Engineer: The target is magnesium-dependent phosphatase-1 from Thermofilaceae: MKLLILDLDRTLWSHPDISSTSPPYRRVSEDAVTDSHGNTIRLNPCARELLALAKSKGLLLAVASWNNPEQALAALEALGLKEYFDLIVVEPHPFKEEMIKRILASLELAPEDAIFVDDNTAICERVKNALQGLRVLNVGSDVRDLCDVKALLEQKQL

The starting design is a 66-residue minibinder: QVSIDDLKDLFIEVFEKLKDEGDDAEFDEEKFEEMGFSKEDFIEIVKESRETGKSPFELYYKKLNQ

The two are predicted to dock like this:
């Protein structure tokens, strides 16, 4: 495995829709920021640890996110996570297979080289059907949370 | 109050059907009205989102606040 591709909302952080929040964001703890209206965006358990582990193993990291780029990029920056990612694709539509195809092409990788992690069952099914050989982990079904993804990576079972 | 998960699922359905079936796609209109607007309103939101690059959720909440 060479690449880990992550969704944002309900995957990296618990907030269900970063595009509904309003920059600027302010850091309020190691793992949380607030937007200009006091909405909290909090990293899910093991999120930061998973990114650090992936980098320590020499994996590439990418984002595939259904959102406005402005909010998503600003929140990643405020959380100090933007520099972990080799490629960040944020677009306001649910066709993650289109985003992932571009990520793979840009990094010169095949679907078999990557794992995609997302909480949305319909999106996961669409991606599986479009990209044969891509491993897909549906958070809340295949794994409970990112701590399980981290454990799988530690055990080299990915 | 509208569930964000139900709204996401509805938008996914609209995006997929318009892409796969075109303007003749058929929908269960009762689902749309439960989310506050007509089928035609949701289709217009998705089309505007694709044309402008704005999030469909942003467009939905703007319409809800009018």
């Amino acid at each position: 495995m060479k690449l880990l591709i992550l969704d944002l909302d309900r995957t990296l952080w618990s907030h269900p829709d970063i595009s509904s929040t309003s920059p600027p964001y302010r850091r309020v703890s190691e793992d949380a920021v607030t937007d200009s209206h006091g909405n909290t965006i909090r990293l899910n358990p093991c999120a930061r640890e998973l990114l650090a582990l992936a980098k320590s193993k020499g994996l590439l990291l990418a984002v595939a996110s259904w959102n406005n780029p402005e909010q998503a990029l600003a929140a990643l920056e405020a959380l100090g996570l933007k520099e972990y990612f080799d490629l960040i694709v944020v677009e306001p539509h649910p066709f993650k297979e289109e985003m992932i195809k571009r990520i793979l092409a840009s990094l010169e990788l095949a679907p078999e080289d990557a794992i995609f992690v997302d909480d949305n069952t319909a999106i996961c099914e669409r991606v599986k059907n479009a990209l044969q050989g891509l491993r897909v982990l549906n958070v809340g079904s295949d794994v409970r949370d990112l701590c399980d993804v981290k454990a799988l990576l530690e055990q080299k079972q990915l | 109050q509208v569930s964000i998960d139900d709204l996401k699922d509805l938008f996914i359905e609209v995006f997929e059907k318009l892409k796969d079936e075109g303007d003749d796609a058929e929908f269960d209109e009762e689902k749309f009205e439960e989310m506050g607007f007509s089928k035609e309103d949701f289709i217009e939101i998705v089309k505007e989102s694709r044309e402008t690059g704005k999030s469909p959720f942003e467009l939905y909440y703007k319409k809800l606040n009018q």

Where do they meet?

Analyst: Binder helix 1 lies across the target's Trp66, His93, Pro94 and Phe95, with salt bridges to target Arg10, Glu98 and Arg126. Binder helices 3 and 4 and their connecting loop reach target Asp17, Trp66, Asn68 and Pro92. Every structure and outcome here is computed, and none is measured. Each round is compared with the best design so far, the parent sequence.

Engineer: Does Phe15Leu/Ser49Gln/Lys54Gln leave the binder's predicted affinity intact?

Analyst: No, predicted affinity drops sharply, and no reliable pose emerges. In the parent, Phe15 rests on target His93, Pro94 and Phe95, and Ser49 hydrogen-bonds to the backbone of target Pro92. Losing the ring or crowding that bond could be responsible.

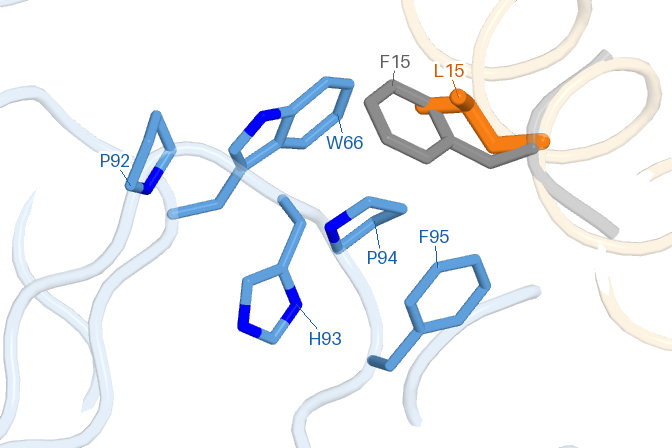
Phe15Leu near target His93, Pro94 and Phe95, with the old side chain gray, the new one orange and target residues blue. These views use one predicted model apiece and draw its polar contacts as dashes; the text goes by what most predictions agree on, which may be fewer bonds.

Engineer: What's the verdict on Lys19Tyr/Phe57Met/Glu58Gln?

Analyst: Neutral: predicted binding is about the same, so the parent stays. Tyr19 keeps the packing on target Phe95, losing both the salt bridge to Glu98 and a nearby like charge, Arg126, which may offset each other. Met57 loses target Trp66 and Gln58 the hydrogen bond to Asn68, at surprisingly little net cost.

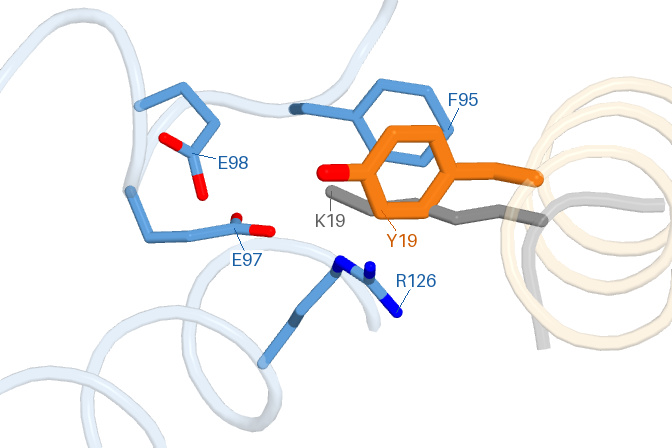
Lys19Tyr near target Phe95, Glu98 and Arg126.

Engineer: How does Ile4Glu/Phe11Val/Phe15Tyr alter the modelled interaction?

Analyst: It is greatly diminished, with no dependable model of the complex. These helix 1 positions had covered target Pro16, Trp66 and the His93 to Phe95 stretch. Adding a charge, shrinking a ring and adding a hydroxyl could each spoil nonpolar packing.

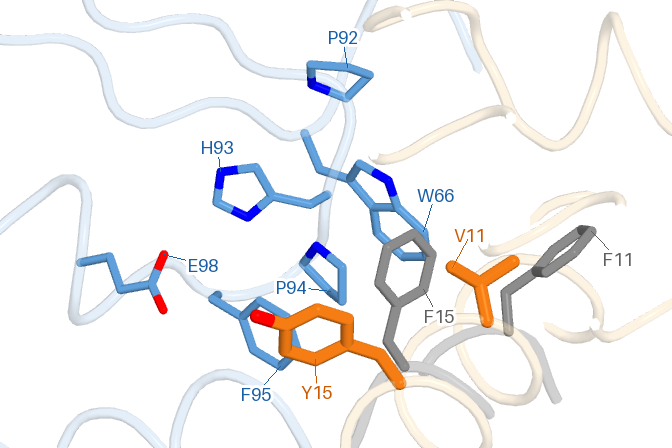
Phe15Tyr and Phe11Val laid onto the parent's pose, near target Trp66, His93 and Phe95.

Engineer: Does Glu16Lys/Arg50Asn/Phe57Leu hurt predicted binding?

Analyst: Yes, it is predicted to hurt badly. Lys16 replaces a salt-bridge partner of target Arg126 with a positive charge that only grazes it. Leu57 keeps target Asp17 but loses Trp66, and Asn50 gives up marginal contacts. The charge reversal is a plausible cause.

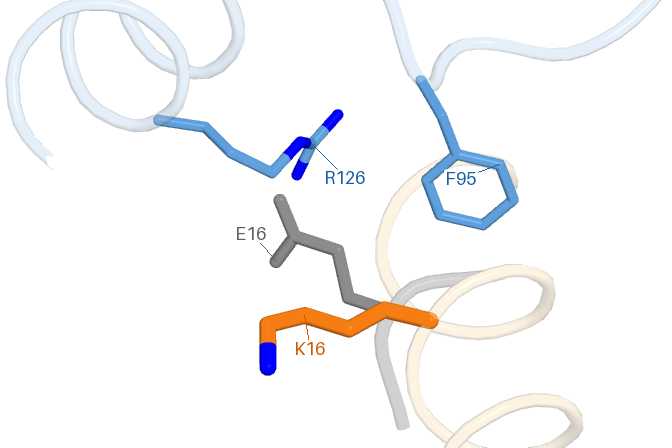
Glu16Lys near target Phe95 and Arg126.

Engineer: Is predicted affinity preserved with Ile12Phe/Glu16Leu/Lys19Arg?

Analyst: No, it is expected to fall steeply. Leu16 and Arg19 pack on target Phe95, but their predecessors' salt bridges to Arg126 and Glu98 are gone, and Arg19 remains near Arg126's like charge. Phe12 trades target Ile123 for Arg126. Nonpolar contact apparently fails to replace the charge pairs.

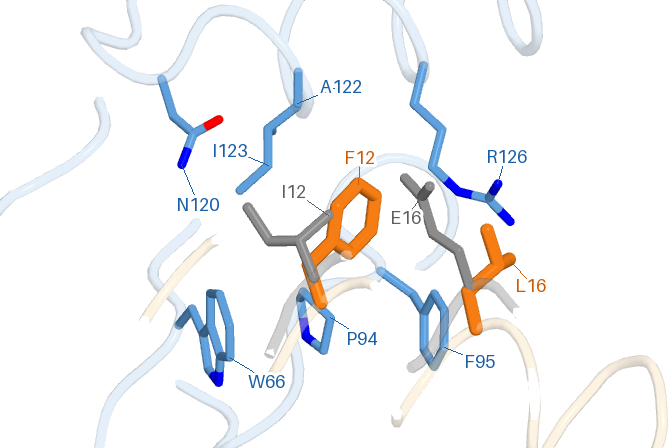
Ile12Phe and Glu16Leu near target Trp66, Phe95 and Arg126.

Engineer: What's the verdict on Arg50His/Lys54Val/Phe57Met?

Analyst: Unfavourable, with far weaker predicted binding and no trustworthy pose. Arg50 and Lys54 only skim the target in the parent, and Met57 was tolerated earlier, so the contacts don't explain this.

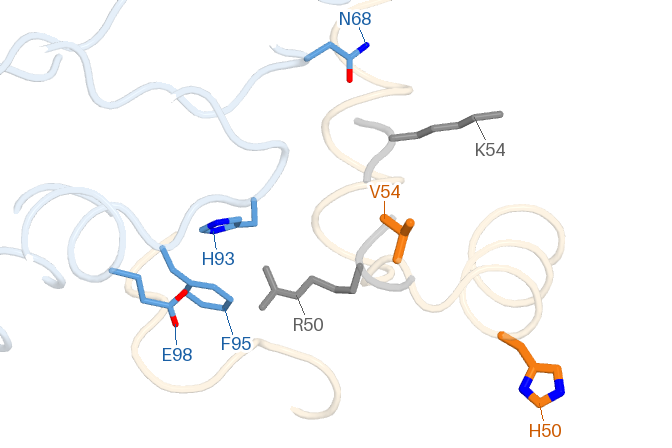
Arg50His and Lys54Val laid onto the parent's pose, near target Asn68, His93 and Phe95.

Engineer: How does Lys8Arg/Ile12Val/Gly53Val change the modelled interaction?

Analyst: It is essentially unaltered, and the parent stays. Arg8 retains the hydrogen bond to target Pro16's backbone but leaves Trp66. The smaller Val12 keeps only Trp66, while Val53, in the loop, gains packing on target Pro92. That gain may balance the losses.

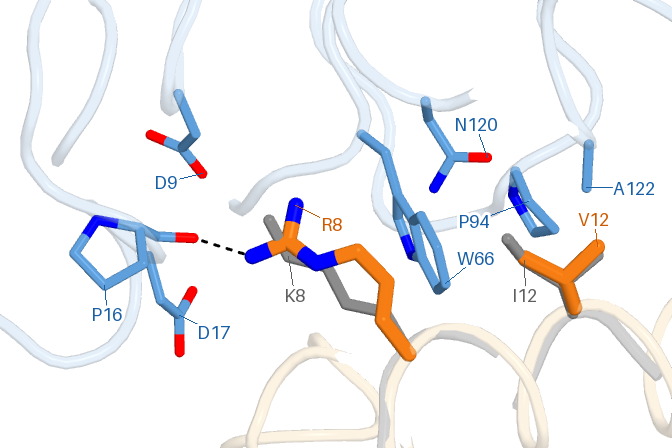
Lys8Arg and Ile12Val near target Pro16, Trp66 and Pro94.

Engineer: Does Lys19Tyr/Glu58Gln/Lys63Leu hurt predicted binding?

Analyst: Yes, predicted binding weakens. Again Tyr19 loses the bridge to target Glu98, and Gln58 the bond to Asn68. Both edits appeared in a neutral round, and position 63 has no steady target contact, so the cause is unclear, though binder Asp5 now sits near the like-charged target Asp119.

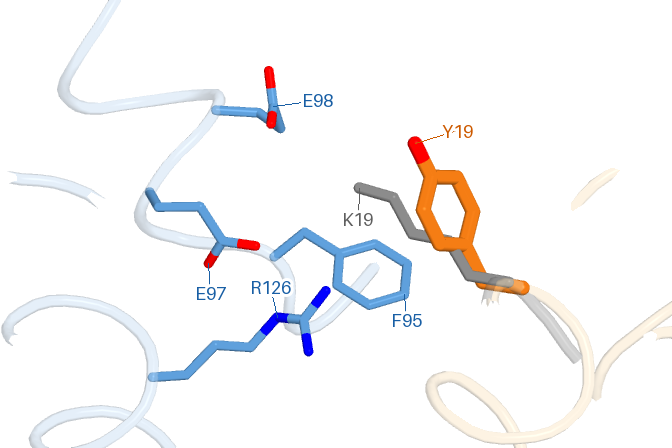
Lys19Tyr beside target Phe95, Glu97 and Glu98.

Engineer: Does Ile4Lys/Ser49Phe/Phe57Leu leave predicted affinity intact?

Analyst: No, predicted affinity plunges, and the binder finds no convincing placement. Phe49 cannot make serine's side-chain hydrogen bond to target Pro92 and may be too bulky. The other edits alter side chains that had packed on target Pro16 and Trp66, so the blame is uncertain.

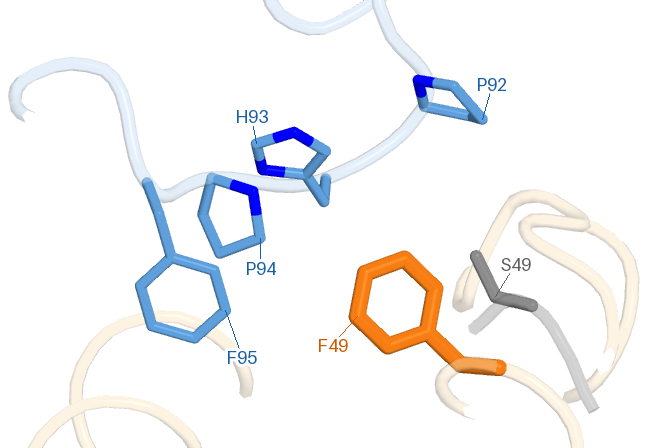
Ser49Phe near target Pro92, His93 and Phe95.

Engineer: What's the verdict on Lys8Met/Ile12Phe/Lys19Phe?

Analyst: Unfavourable: computed binding is much weaker. Met8 loses the hydrogen bond to target Pro16, and Phe19 the bridge to Glu98. Phe12 keeps isoleucine's partners, but binder Glu16 stops packing on target Arg126, perhaps because the added bulk shifts helix 1.

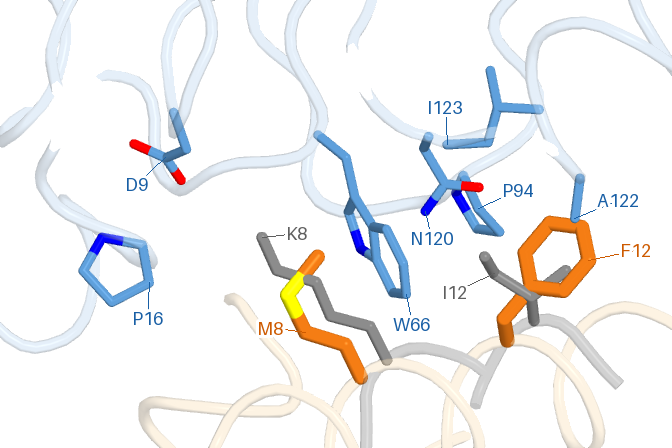
Ile12Phe and Lys8Met near target Pro16, Trp66 and Ile123.

Engineer: What does Lys8Arg/Phe11Trp/Ser55Lys do to the modelled interaction?

Analyst: It is strongly diminished. Yet Lys55 keeps serine's backbone bond to target Asn68 and adds salt bridges to Asp9 and Asp17, while Trp11 stays on Trp66. Arg8 leaves target Pro16 to pair with Asp119, near the like-charged Arg10. Burying charges may cost more than these pairings repay.

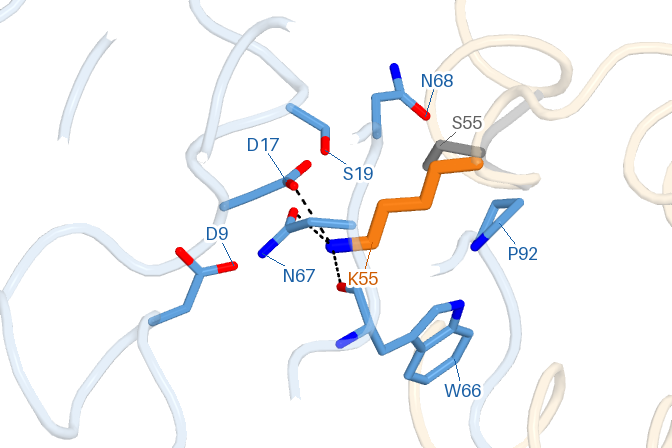
Ser55Lys near target Asp9, Asp17, Trp66 and Asn68.

Engineer: Does Asp20Glu/Gly53Arg/Lys62Glu hurt predicted binding?

Analyst: No, it is predicted to help, and this becomes the parent sequence. Glu20 preserves the salt bridge to target Arg126, Arg53 only brushes Asn68 and Pro92, as glycine did, and position 62 still has no steady contact. The contacts don't account for the gain.

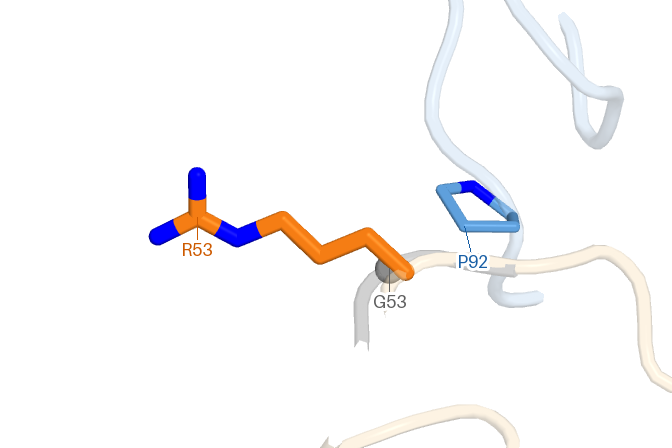
Gly53Arg near target Pro92.

Engineer: Does predicted affinity hold with Phe15Trp/Glu16Gln/Phe57Met?

Analyst: No, it is expected to drop sharply. Trp15 keeps the same target partners, but Met57 loses Trp66, and Gln16 reduces the salt bridge with target Arg126 to a hydrogen bond. This fits a preference for negative charge at 16, without isolating it.

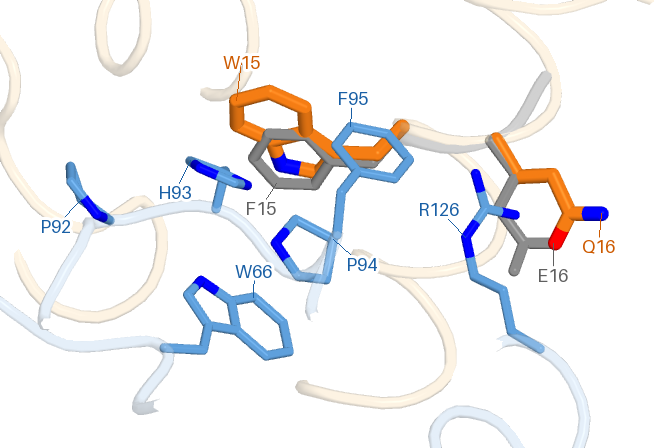
Phe15Trp and Glu16Gln near target His93, Phe95 and Arg126.

Engineer: What's the verdict on Phe27Ile/Arg53Phe/Glu58Gln?

Analyst: Favourable: predicted binding improves, and all three edits enter the parent sequence. Where arginine hardly touched, Phe53 packs on target Pro69, Glu91 and Pro92. Rings stack well against prolines, making this the likeliest contributor. Gln58 keeps the bond to target Asn68, and position 27 has no steady contact. Binder Ser49 regains its bond to target Pro92, while Lys8 loses its bond to Pro16.

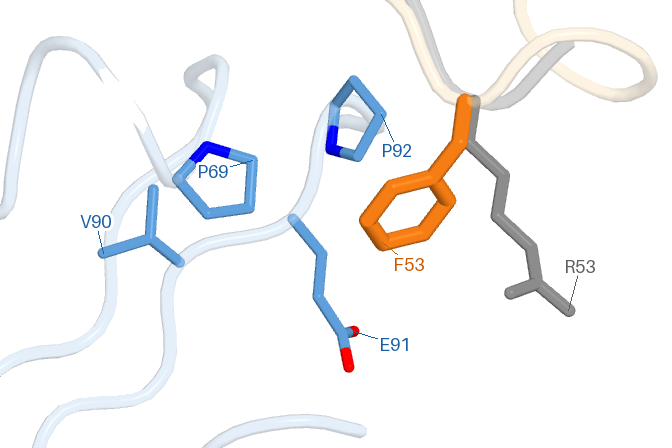
Arg53Phe near target Pro69, Glu91 and Pro92.

Engineer: How does Lys8Trp/Lys19His/Ser55Val alter the modelled interaction?

Analyst: It is greatly diminished, leaving no credible pose. In the parent, Lys8 lies on target Trp66, Lys19 pairs with Glu98, and Ser55's backbone bonds to Asn68. Bulk at 8, lost charge at 19 or branching at 55 could each interfere.

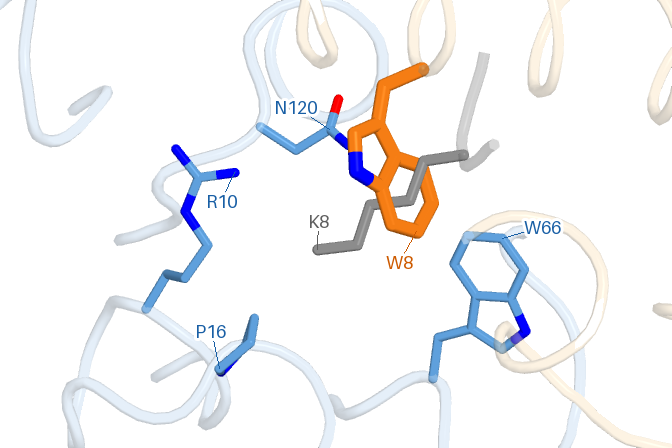
Lys8Trp near target Arg10, Pro16 and Trp66.

Engineer: Does Ile4Val/Phe53Leu/Phe57Lys hurt predicted binding?

Analyst: Yes, the predicted loss is large. Leu53 gives up the ring's packing on target Pro69, Glu91 and Pro92. Lys57 swaps packing on Trp66 for a bond to its backbone and a salt bridge to Asp17, and Val4 settles onto Pro16. These gains seem not to replace two aromatic rings.

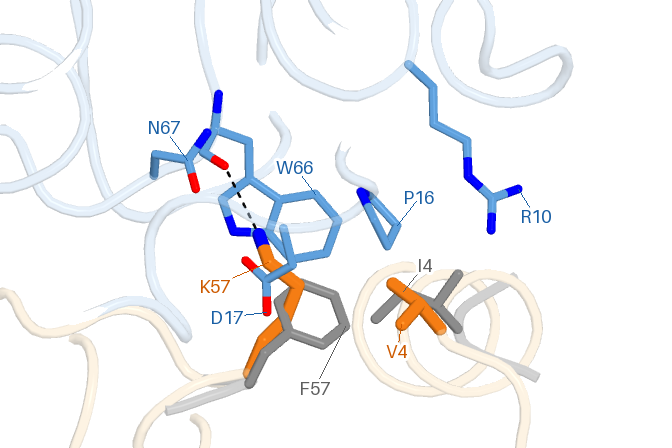
Phe57Lys and Ile4Val near target Pro16, Asp17 and Trp66.

Engineer: Does Glu16His/Ser49Gly/Phe57Asn leave predicted affinity intact?

Analyst: No, predicted affinity falls a long way. His16 packs on target Phe95 and hydrogen-bonds to Arg126 but forms no salt bridge. Gly49 loses the bond to target Pro92, and Asn57 loses Trp66 and only grazes Asp17. All three losses may contribute.

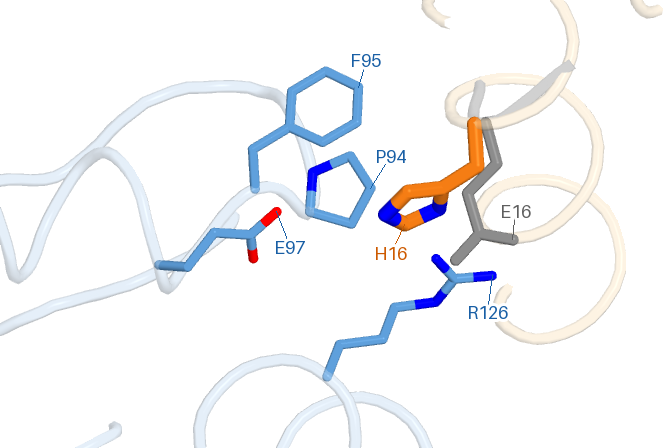
Glu16His near target Phe95 and Arg126.

Engineer: Which design comes out best?

Analyst: The one carrying Asp20Glu/Phe27Ile/Gly53Phe/Glu58Gln/Lys62Glu, with a confidently modelled interface and far better predicted binding than the start: QVSIDDLKDLFIEVFEKLKEEGDDAEIDEEKFEEMGFSKEDFIEIVKESRETFKSPFQLYYEKLNQ

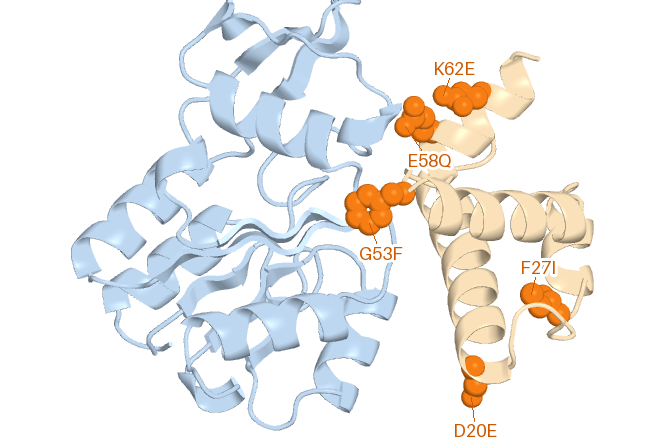
The final complex, target pale blue and binder pale orange, with side chains that differ from the start as orange spheres.

Engineer: What does this target want from a binder?

Analyst: Edits came in threes, so single-position preferences are inferences. The predictions favor nonpolar cover for target Trp66 from binder Phe11, Ile12, Pro56, Phe57 and the Lys8 chain, with Phe15 on target His93 to Phe95 and Phe53 against Pro69 and Pro92. Valine at 12 and methionine at 57 were each tolerated in one combination.

Around that core, they favor an acid at 16 for target Arg126, with Asp5 paired to Arg10 and Lys19 to Glu98, although tyrosine at 19 passed once. Small serines suit 49 and 55, bonding to target Pro92 and Asn68, and Gln58 also bonds to Asn68.

The changes to avoid, all seen only alongside large predicted losses, are removing the acid at 16, replacing Phe11, Phe15 or either serine, enlarging 12 to phenylalanine, and making 57 polar. Extra salt bridges alone are no sign of better predicted binding.